# Designing a minibinder against peptide deformylase

The target is a peptide deformylase from Chlorobiales, an enzyme that removes the formyl group from newly made proteins. The site is a beta strand together with nearby loops and helical residues.

Target sequence: MILPINTYSDPVLAMKAKPLKGVDSAIEELIAEMFDTMYKAPGIGLAAPQVGHSLRLVVVDISTIKEYADFKPMVVINPRIVAVRGRSLMEEGCLSVPGIAGNVVRPSAITLHYRDEKFEEHTADFHSMMARVLQHEIDHLDGTLFVDRMDKRDRRKIQKELDAIAEGRVKADYPLARDVNRVEAEA

Starting binder, 91 residues: GKIIIIEKDGIITIDVFNDGEKTIIIIDEKEDKELFEKFSELVENAQKDKNKLLEYLEENYPNQLIKEFIEEHKNKEMKVTKKDGKTIIEI

The two are predicted to dock like this:
């Protein structure tokens, strides 16, 4: 099932998401729906707050990018970044900020503690695109959007576009939560 | 919470502790000489002006634990101590 995407400045995107206590059938269904939603949009990462769930749950699949075709889909529950190193400048986009892209400096490598879809603990190192996507998605769990990390000059240049999104004056090729809520209120 | 900083052999390690959690920032001169030199300067001068170090840290490594540390201690007097080859920033 394809879930509607919450956009800037929906309140759920500004909340600190709550940790999961385990993976029951409802969470398994949400994970499957998050992957379906991510693939359909399309995207390479999706955080539960972006689909209206304030939970510390992320899905990632960078294998749709040719250079990373050998990578596997990843489920990330209750993540904590325990170490960072390096710096990298990369352009980011976000399903919750449709039509906007911007350059963001982040650590080039991370050590991440997390639980997988079986709720088993891992600590692992990530670098390059995987480190970038994981950091982007984990920010959503702490109420941070990539535009909040842009250089202030670049951030000011996109304010009109951000206002348009917040006011519902944007279209996307994937369902938006505000469009679903508007239809339900009018019915 | 506290921050412990060690510079050794061209590597600066910054351990940030808050609310029982820890995040480690590793700055390697071989990976980014300009960043290393700026952090080294700010750490050396931290007893005189820790706020420049903290601002630079948040600017270059915006991390939830660091943000929370700075916000919780915003209006509090923080001490900078040099002990056993470490620079320690704490209340």
């Amino acid at each position: 099932m394809i879930l509607p995407i919450n956009t800037y400045s929906d309140p759920v995107l500004a909340m600190k998401a709550k940790p999961l206590k385990g993976v029951d059938s409802a969470i398994e269904e949400l994970i499957a729906e998050m992957f379906d939603t991510m693939y359909k949009a399309p995207g390479i990462g999706l955080a539960a707050p972006q689909v209206g769930h304030s939970l510390r749950l992320v899905v990632v699949d960078i294998s749709t990018i040719k250079e990373y075709a050998d990578f596997k889909p990843m489920v990330v529950i209750n993540p904590r970044i325990v170490a960072v190193r390096g710096r990298s400048l990369m352009e980011e986009g976000c399903l919750s900020v449709p039509g906007i892209a911007g350059n963001v400096v982040r650590p080039s490598a991370i050590t991440l503690h997390y639980r997988d879809e079986k709720f088993e603990e891992h600590t692992a190192d990530f670098h390059s695109m995987m480190a970038r996507v994981l950091q982007h998605e984990i920010d959503h769990l702490d109420g941070t959007l990539f535009v909040d990390r842009m250089d202030k000059r670049d951030r000011r240049k996109i304010q009109k576009e951000l206002d348009a999104i917040a006011e519902g004056r944007v279209k996307a090729d994937y369902p938006l939560a505000r469009d679903v809520n508007r239809v339900e209120a009018e019915a | 919470g506290k921050i412990i900083i060690i510079e050794k052999d061209g590597i600066i390690t910054i351990d940030v502790f808050n609310d029982g959690e820890k995040t480690i920032i590793i700055i390697d001169e071989k990976e980014d000489k300009e960043l290393f030199e700026k952090f080294s300067e700010l750490v050396e001068n931290a007893q005189k002006d820790k706020n420049k170090l903290l601002e630079y840290l948040e600017e270059n490594y915006p991390n939830q634990l660091i943000k929370e540390f700075i916000e919780e201690h915003k209006n509090k007097e923080m001490k900078v101590t040099k002990k056993d080859g470490k620079t320690i920033i704490e209340i």

Nothing here is measured: all structures and effects on binding are computed predictions.

In the starting model, the binder's third strand pairs with the target strand running from R80 to R85. Binder loops and helices reach target K16, R87, P107, D142 and R149. Each candidate is built from the best design so far and compared with it, and all changes are to the binder.

## 1. E21D/D32Y/Y61V

E21D/D32Y/Y61V is predicted to diminish binding sharply, so the starting design stays. Originally, binder E21 rests against target R80, D32 forms a salt bridge with target R87, and Y61 covers target V84 and P107 while hydrogen bonding to the G86 backbone. The candidate has no reliable bound model. Losing a charge or the aromatic ring could each be costly, but the effects cannot be separated.

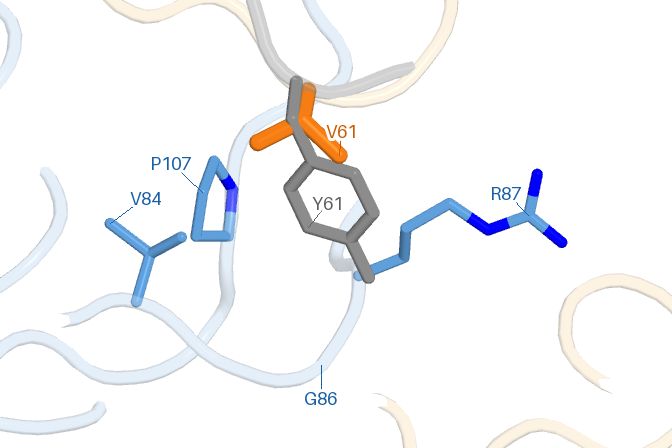
Y61V laid onto the earlier pose, with the old side chain gray, the new one orange, and target V84, G86, R87 and P107 blue. Each close-up shows one of several predicted models, with close polar atoms joined by dashes; some don't hold up in repeat predictions, and the text doesn't count them.

## 2. I26N/D28Y/D32M

I26N/D28Y/D32M is expected to hurt badly and is dropped. In the third strand, binder I26 pairs its backbone with target V84 and leans on target R85, while binder D28 and D32 form salt bridges with target R85 and R87, respectively. No convincing complex emerges afterward, plausibly because the acids are gone and asparagine is a poor strand former.

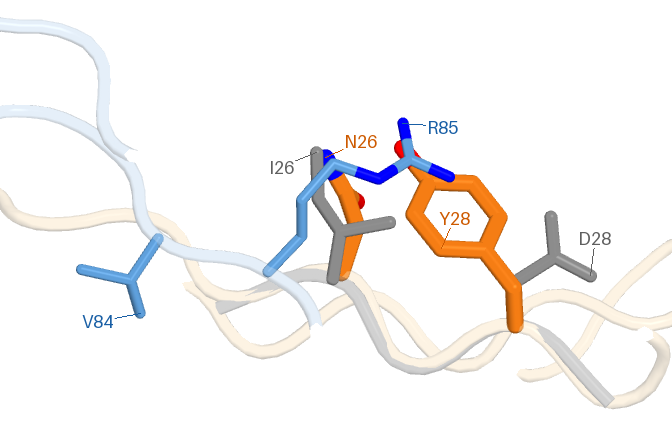
I26N/D28Y laid onto the earlier pose, beside target V84 and R85.

## 3. L35F/Y61R

With L35F/Y61R, predicted binding diminishes greatly, and neither change is kept. L35, in the binder's first helix, lies against target R87, and loop residue Y61 covers a nonpolar patch. The new placement is uncertain. Arginine may be a poor replacement so near target R85 and R87, though the bulkier phenylalanine could also contribute.

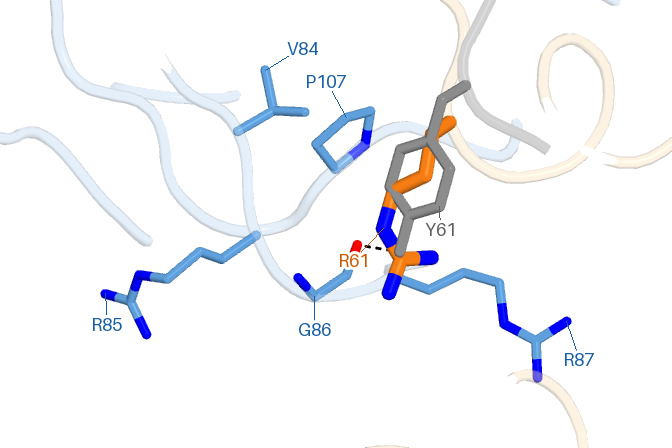
Y61R with target V84, R85, G86, R87 and P107.

## 4. I25Q/D32N

The pair I25Q/D32N is expected to hurt severely and is discarded. Binder I25 offers target V84 a hydrophobic, beta-branched neighbor, whereas glutamine is polar and flexible. D32N keeps roughly the same shape but removes the charge facing target R87. Either could explain why the candidate lacks a dependable pose.

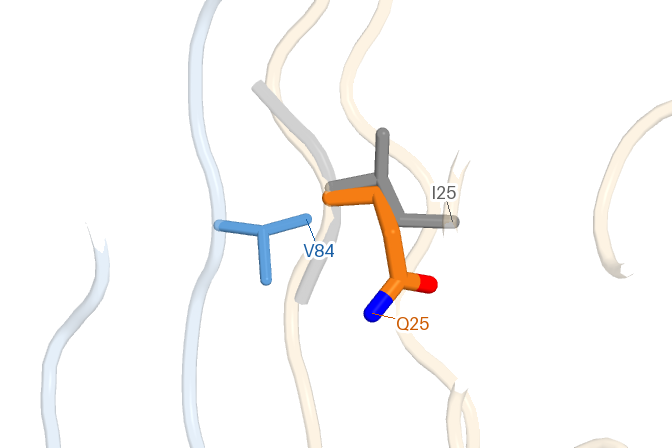
I25Q beside target V84.

## 5. I14F/N60E

I14F/N60E leaves predicted binding about the same, so the starting design remains the best design so far. Position 14, in the binder's second strand, makes no lasting target contact with either side chain. In the second helix, N60E turns a hydrogen bond with target R87 into a salt bridge. The added attraction may only repay the cost of pulling water away from the charges.

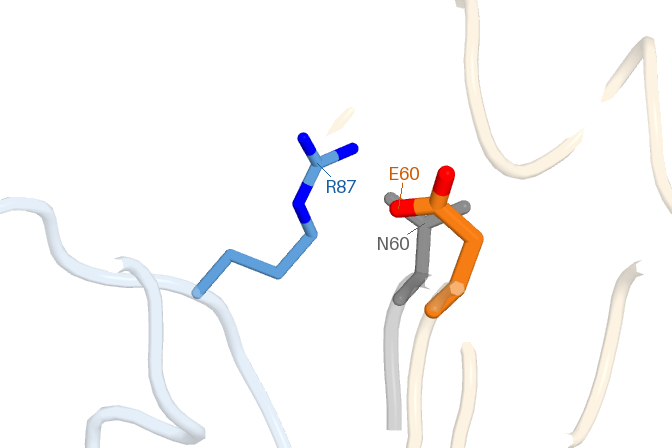
N60E beside target R87.

## 6. K22Y

On its own, K22Y is predicted to diminish binding sharply, and lysine stays. Binder K22, in the third strand, hydrogen bonds to target R80 through its backbone. Tyrosine could in principle do the same, so that contact does not explain why the model can no longer place the binder reliably.

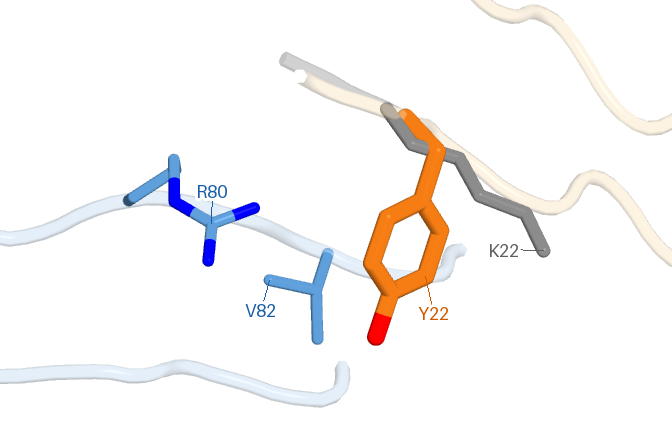
K22Y with target R80 and V82.

## 7. I25V/N63F

I25V/N63F is predicted to boost binding and becomes the best design so far. The smaller V25 still sits against target V84. In the binder loop, N63 has no consistent partner, but F63 settles onto target I81, V84 and P107. Burying that hydrophobic patch is a plausible source of the gain, although I25V may share the credit. Binder N60 loses its hydrogen bond to target R87.

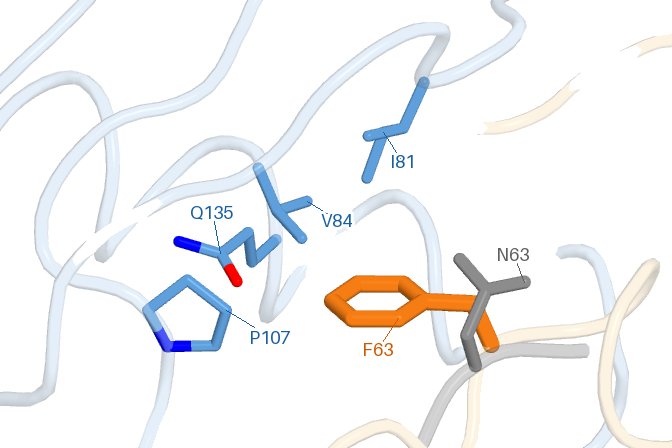
N63F with target I81, V84, P107 and Q135.

## 8. D32P/N60H

D32P/N60H is expected to hurt a great deal and is not kept. Proline removes the binder loop's salt bridge with target R87, and histidine loses the faint contact N60 has there. Other contacts go too: binder E31 with target R85, the P62 hydrogen bond to target R149, and F63 with target I81. Such scattered losses suggest a shifted interface, perhaps because proline constrains the loop.

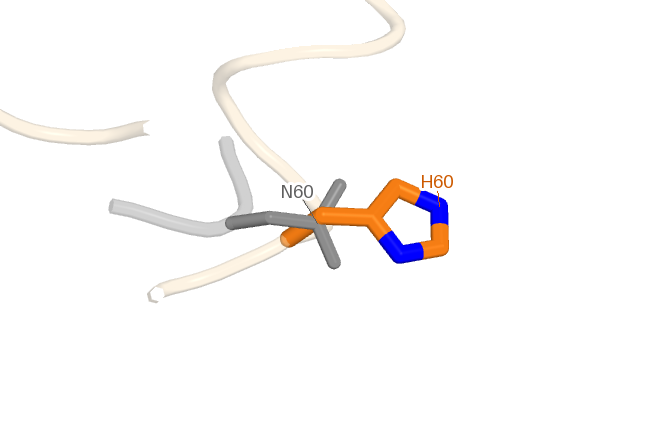
N60H with the old binder laid onto the new pose and no target residue near enough to draw.

## 9. I24T/F63D

Together, I24T/F63D is expected to help, and both changes carry forward. Threonine is beta-branched like isoleucine and preserves the backbone pairing with target V82 and V84, as well as the contact with target A83. D63 gives up the hydrophobic patch and only grazes target I81.

Meanwhile, hydrogen bonds form from binder N60 to target R87 and from binder Y61 to the target G86 backbone, while binder K67 comes near the similarly charged target R149. The new bonds may offset the lost packing, but the contacts do not show which change drives the gain.

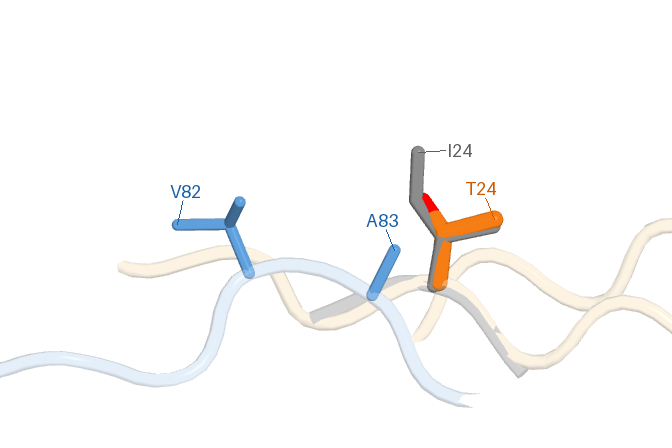
I24T beside target V82 and A83.

## 10. E31Q/L35Q/P62D

Predicted binding diminishes steeply with E31Q/L35Q/P62D, which is dropped. Beforehand, binder E31 pairs with the charge of target R85, L35 lies along target R87, and P62 meets target R149 through packing and a backbone hydrogen bond. The candidate yields no trustworthy pose. A neutralized acid, a more polar helix surface and a looser loop are all possible causes.

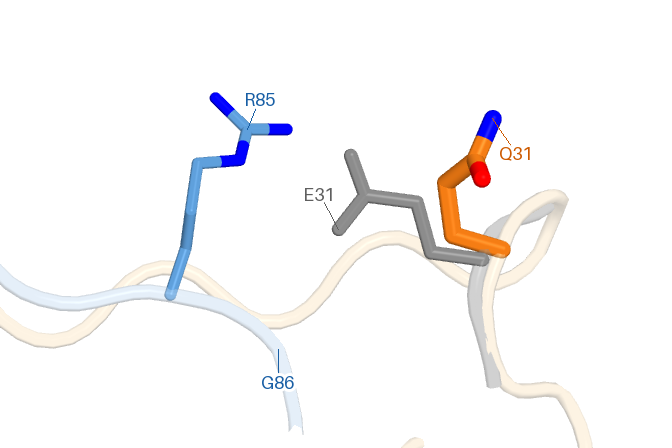
E31Q laid onto the earlier pose, near target R85 and G86.

## 11. D63F/M78L

D63F/M78L is expected to make little difference, so the best design so far is unchanged. F63 again covers target I81, V84 and P107, and binder K67 is no longer close to target R149. However, the hydrogen bonds from binder N60 and Y61 disappear. These effects may cancel, or M78L may act indirectly, since that binder loop position has no regular target contact before or after.

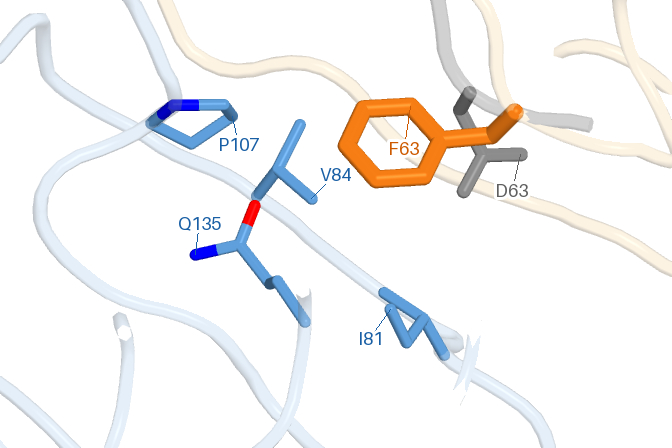
D63F with target I81, V84, P107 and Q135.

## 12. V25N

The single change V25N is predicted to diminish binding greatly, and valine stays. N25 still touches target V84, but binder T23 loses its hydrogen bond to the target I81 backbone. A new salt bridge between binder E34 and target R87 does not compensate. Position 25 seems to need a nonpolar, strand-favoring side chain, which also fits the candidate containing I25Q.

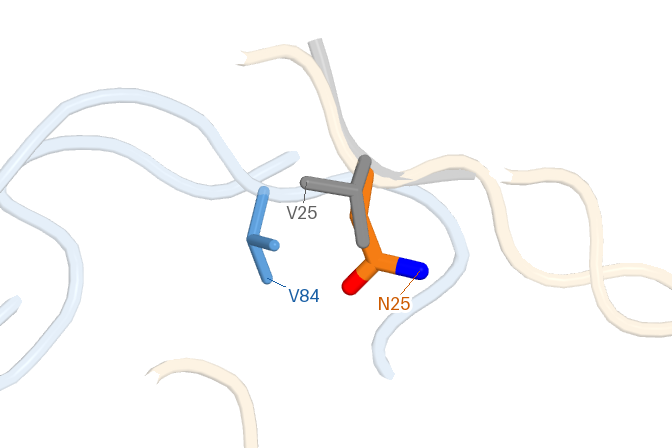
V25N beside target V84.

## 13. I26L/L35D

I26L/L35D is expected to hurt and is set aside. L26 retains the backbone pairing with target V84 and the contact with R85, while D35 adds a salt bridge to target R87. Binder N60 and Y61 also gather against that arginine, and binder P62 reaches target P107. In exchange, binder D28 loses its salt bridge with target R85, and Y61 loses its contacts with target V84 and G86. The interface appears to trade useful contacts for poorer ones, with either change possibly responsible.

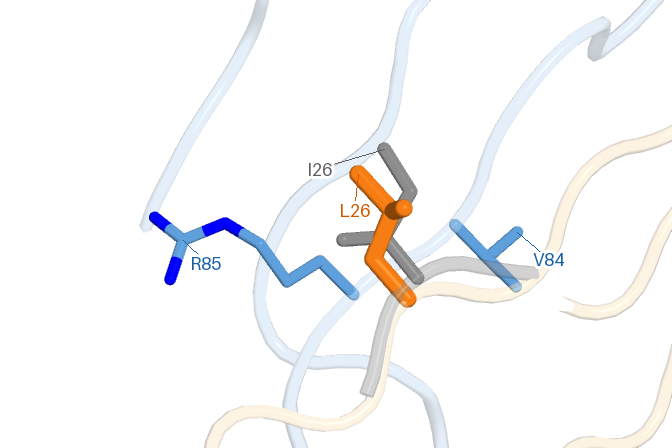
I26L beside target V84 and R85.

## 14. T23L/E55D/Q64V

A boost in binding is predicted for T23L/E55D/Q64V, now the best design so far. In the third strand, T23 hydrogen bonds to the target I81 backbone, whereas L23 spreads across target I81, V82 and A83. Binder position 55, in the second helix, has no persistent contact either way, and Q64V in the third helix reduces contact with target D142. Leucine's nonpolar packing is the likeliest explanation, though it is not tested alone.

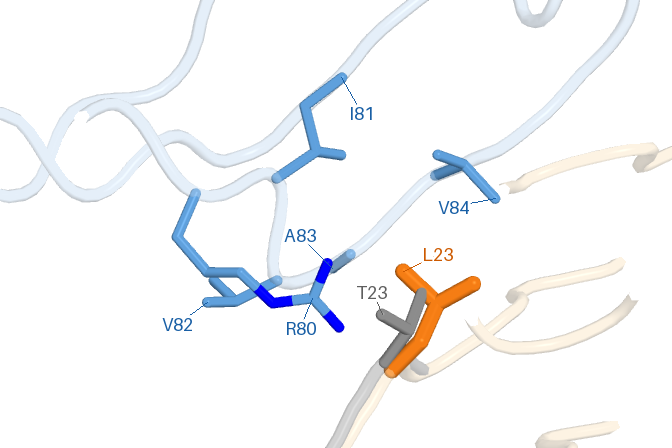
T23L along target R80, I81, V82, A83 and V84.

## 15. D63F

Made alone, D63F is predicted to boost binding, and it is kept. An aspartate that just brushes target I81 becomes a ring covering target I81, V84 and P107. Binder N60 loses its hydrogen bond to target R87, but the potentially repulsive approach of binder K67 to target R149 also ends. Here the gain belongs to D63F. The contrast with candidate 11 suggests that context matters, perhaps through L23 touching the same target I81, or through the absence of M78L.

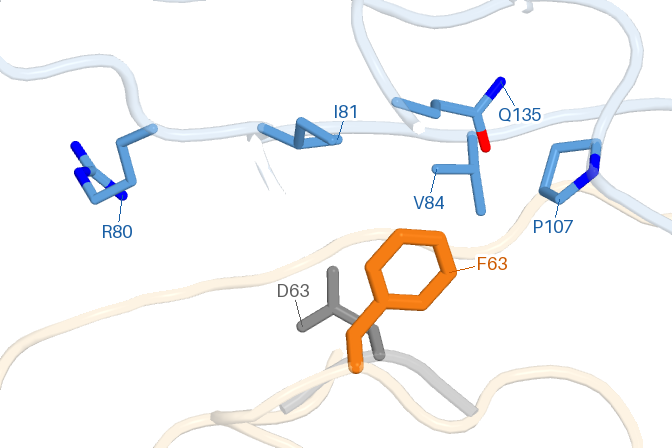
D63F with target R80, I81, V84, P107 and Q135.

## 16. E31R/L35K/P62I

E31R/L35K/P62I is expected to hurt heavily and is discarded. It puts positive charges where binder E31 and L35 meet target R85 and R87, and replaces the proline whose backbone hydrogen bonds to target R149. Repulsion and altered loop geometry are reasonable suspects, but there is no credible bound structure to check them against.

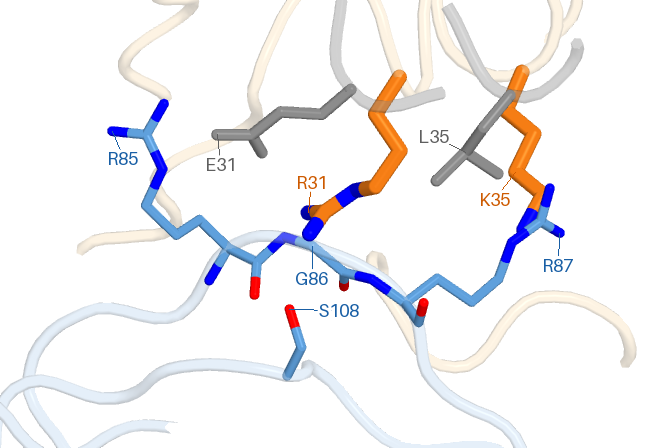
E31R/L35K laid onto the earlier pose, near target R85, G86, R87 and S108.

## 17. L35A

Predicted binding is essentially unchanged by L35A, so leucine is retained. Alanine scarcely reaches target R87, which leucine lies against, suggesting that this packing contributes little. The earlier losses involving binder position 35 may therefore reflect the particular replacements or their accompanying changes.

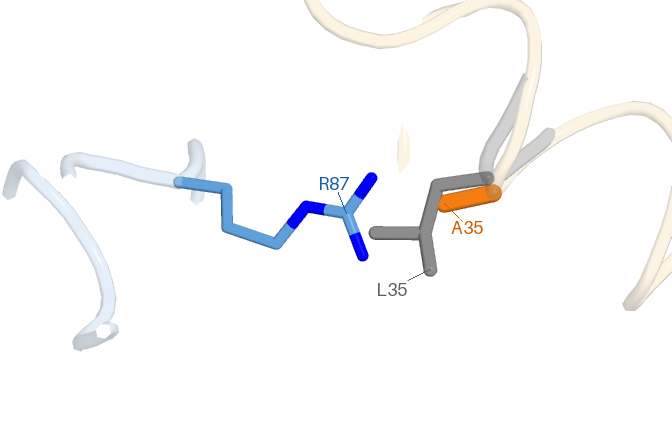
L35A beside target R87.

## What this target wants from a binder

The overall best is candidate 15, which carries T23L/I24T/I25V/E55D/N63F/Q64V. It is predicted to bind far better than the start, with a confidently modelled interface.

Final sequence: GKIIIIEKDGIITIDVFNDGEKLTVIIDEKEDKELFEKFSELVENAQKDKNKLLDYLEENYPFVLIKEFIEEHKNKEMKVTKKDGKTIIEI

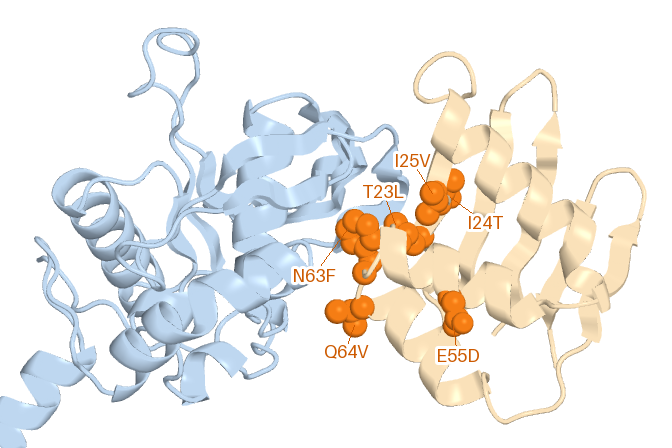
The whole final complex, with the target pale blue, the binder pale orange, and side chains that differ from the start as orange spheres.

The predictions favor a binder strand that pairs with target V82 and V84 through the backbones of positions 24 and 26, here threonine and isoleucine. Around that pairing they favor nonpolar side chains: leucine at 23 and valine or isoleucine at 25. In the binder loop, aromatic Y61 and F63 cover the patch formed by target I81, V84 and P107, although the benefit of F63 depends on the surrounding sequence.

The target's basic residues are best met by acids in these models: binder D28 and E31 for target R85, D32 for target R87, and E68 for target K16. Binder P62 adds a backbone hydrogen bond to target R149. Support for each is indirect, because E68 is never varied and the others change only in combinations.

The predictions argue against a polar amide at binder position 25 and tyrosine in place of K22. Less directly, they disfavor removing those acids, replacing Y61 or P62, and placing positive charges near target R85 and R87. An extra salt bridge to target R87 brings no predicted gain in any candidate that forms one, so preserving the strand pairing, the existing charge pairs and the hydrophobic cover comes first.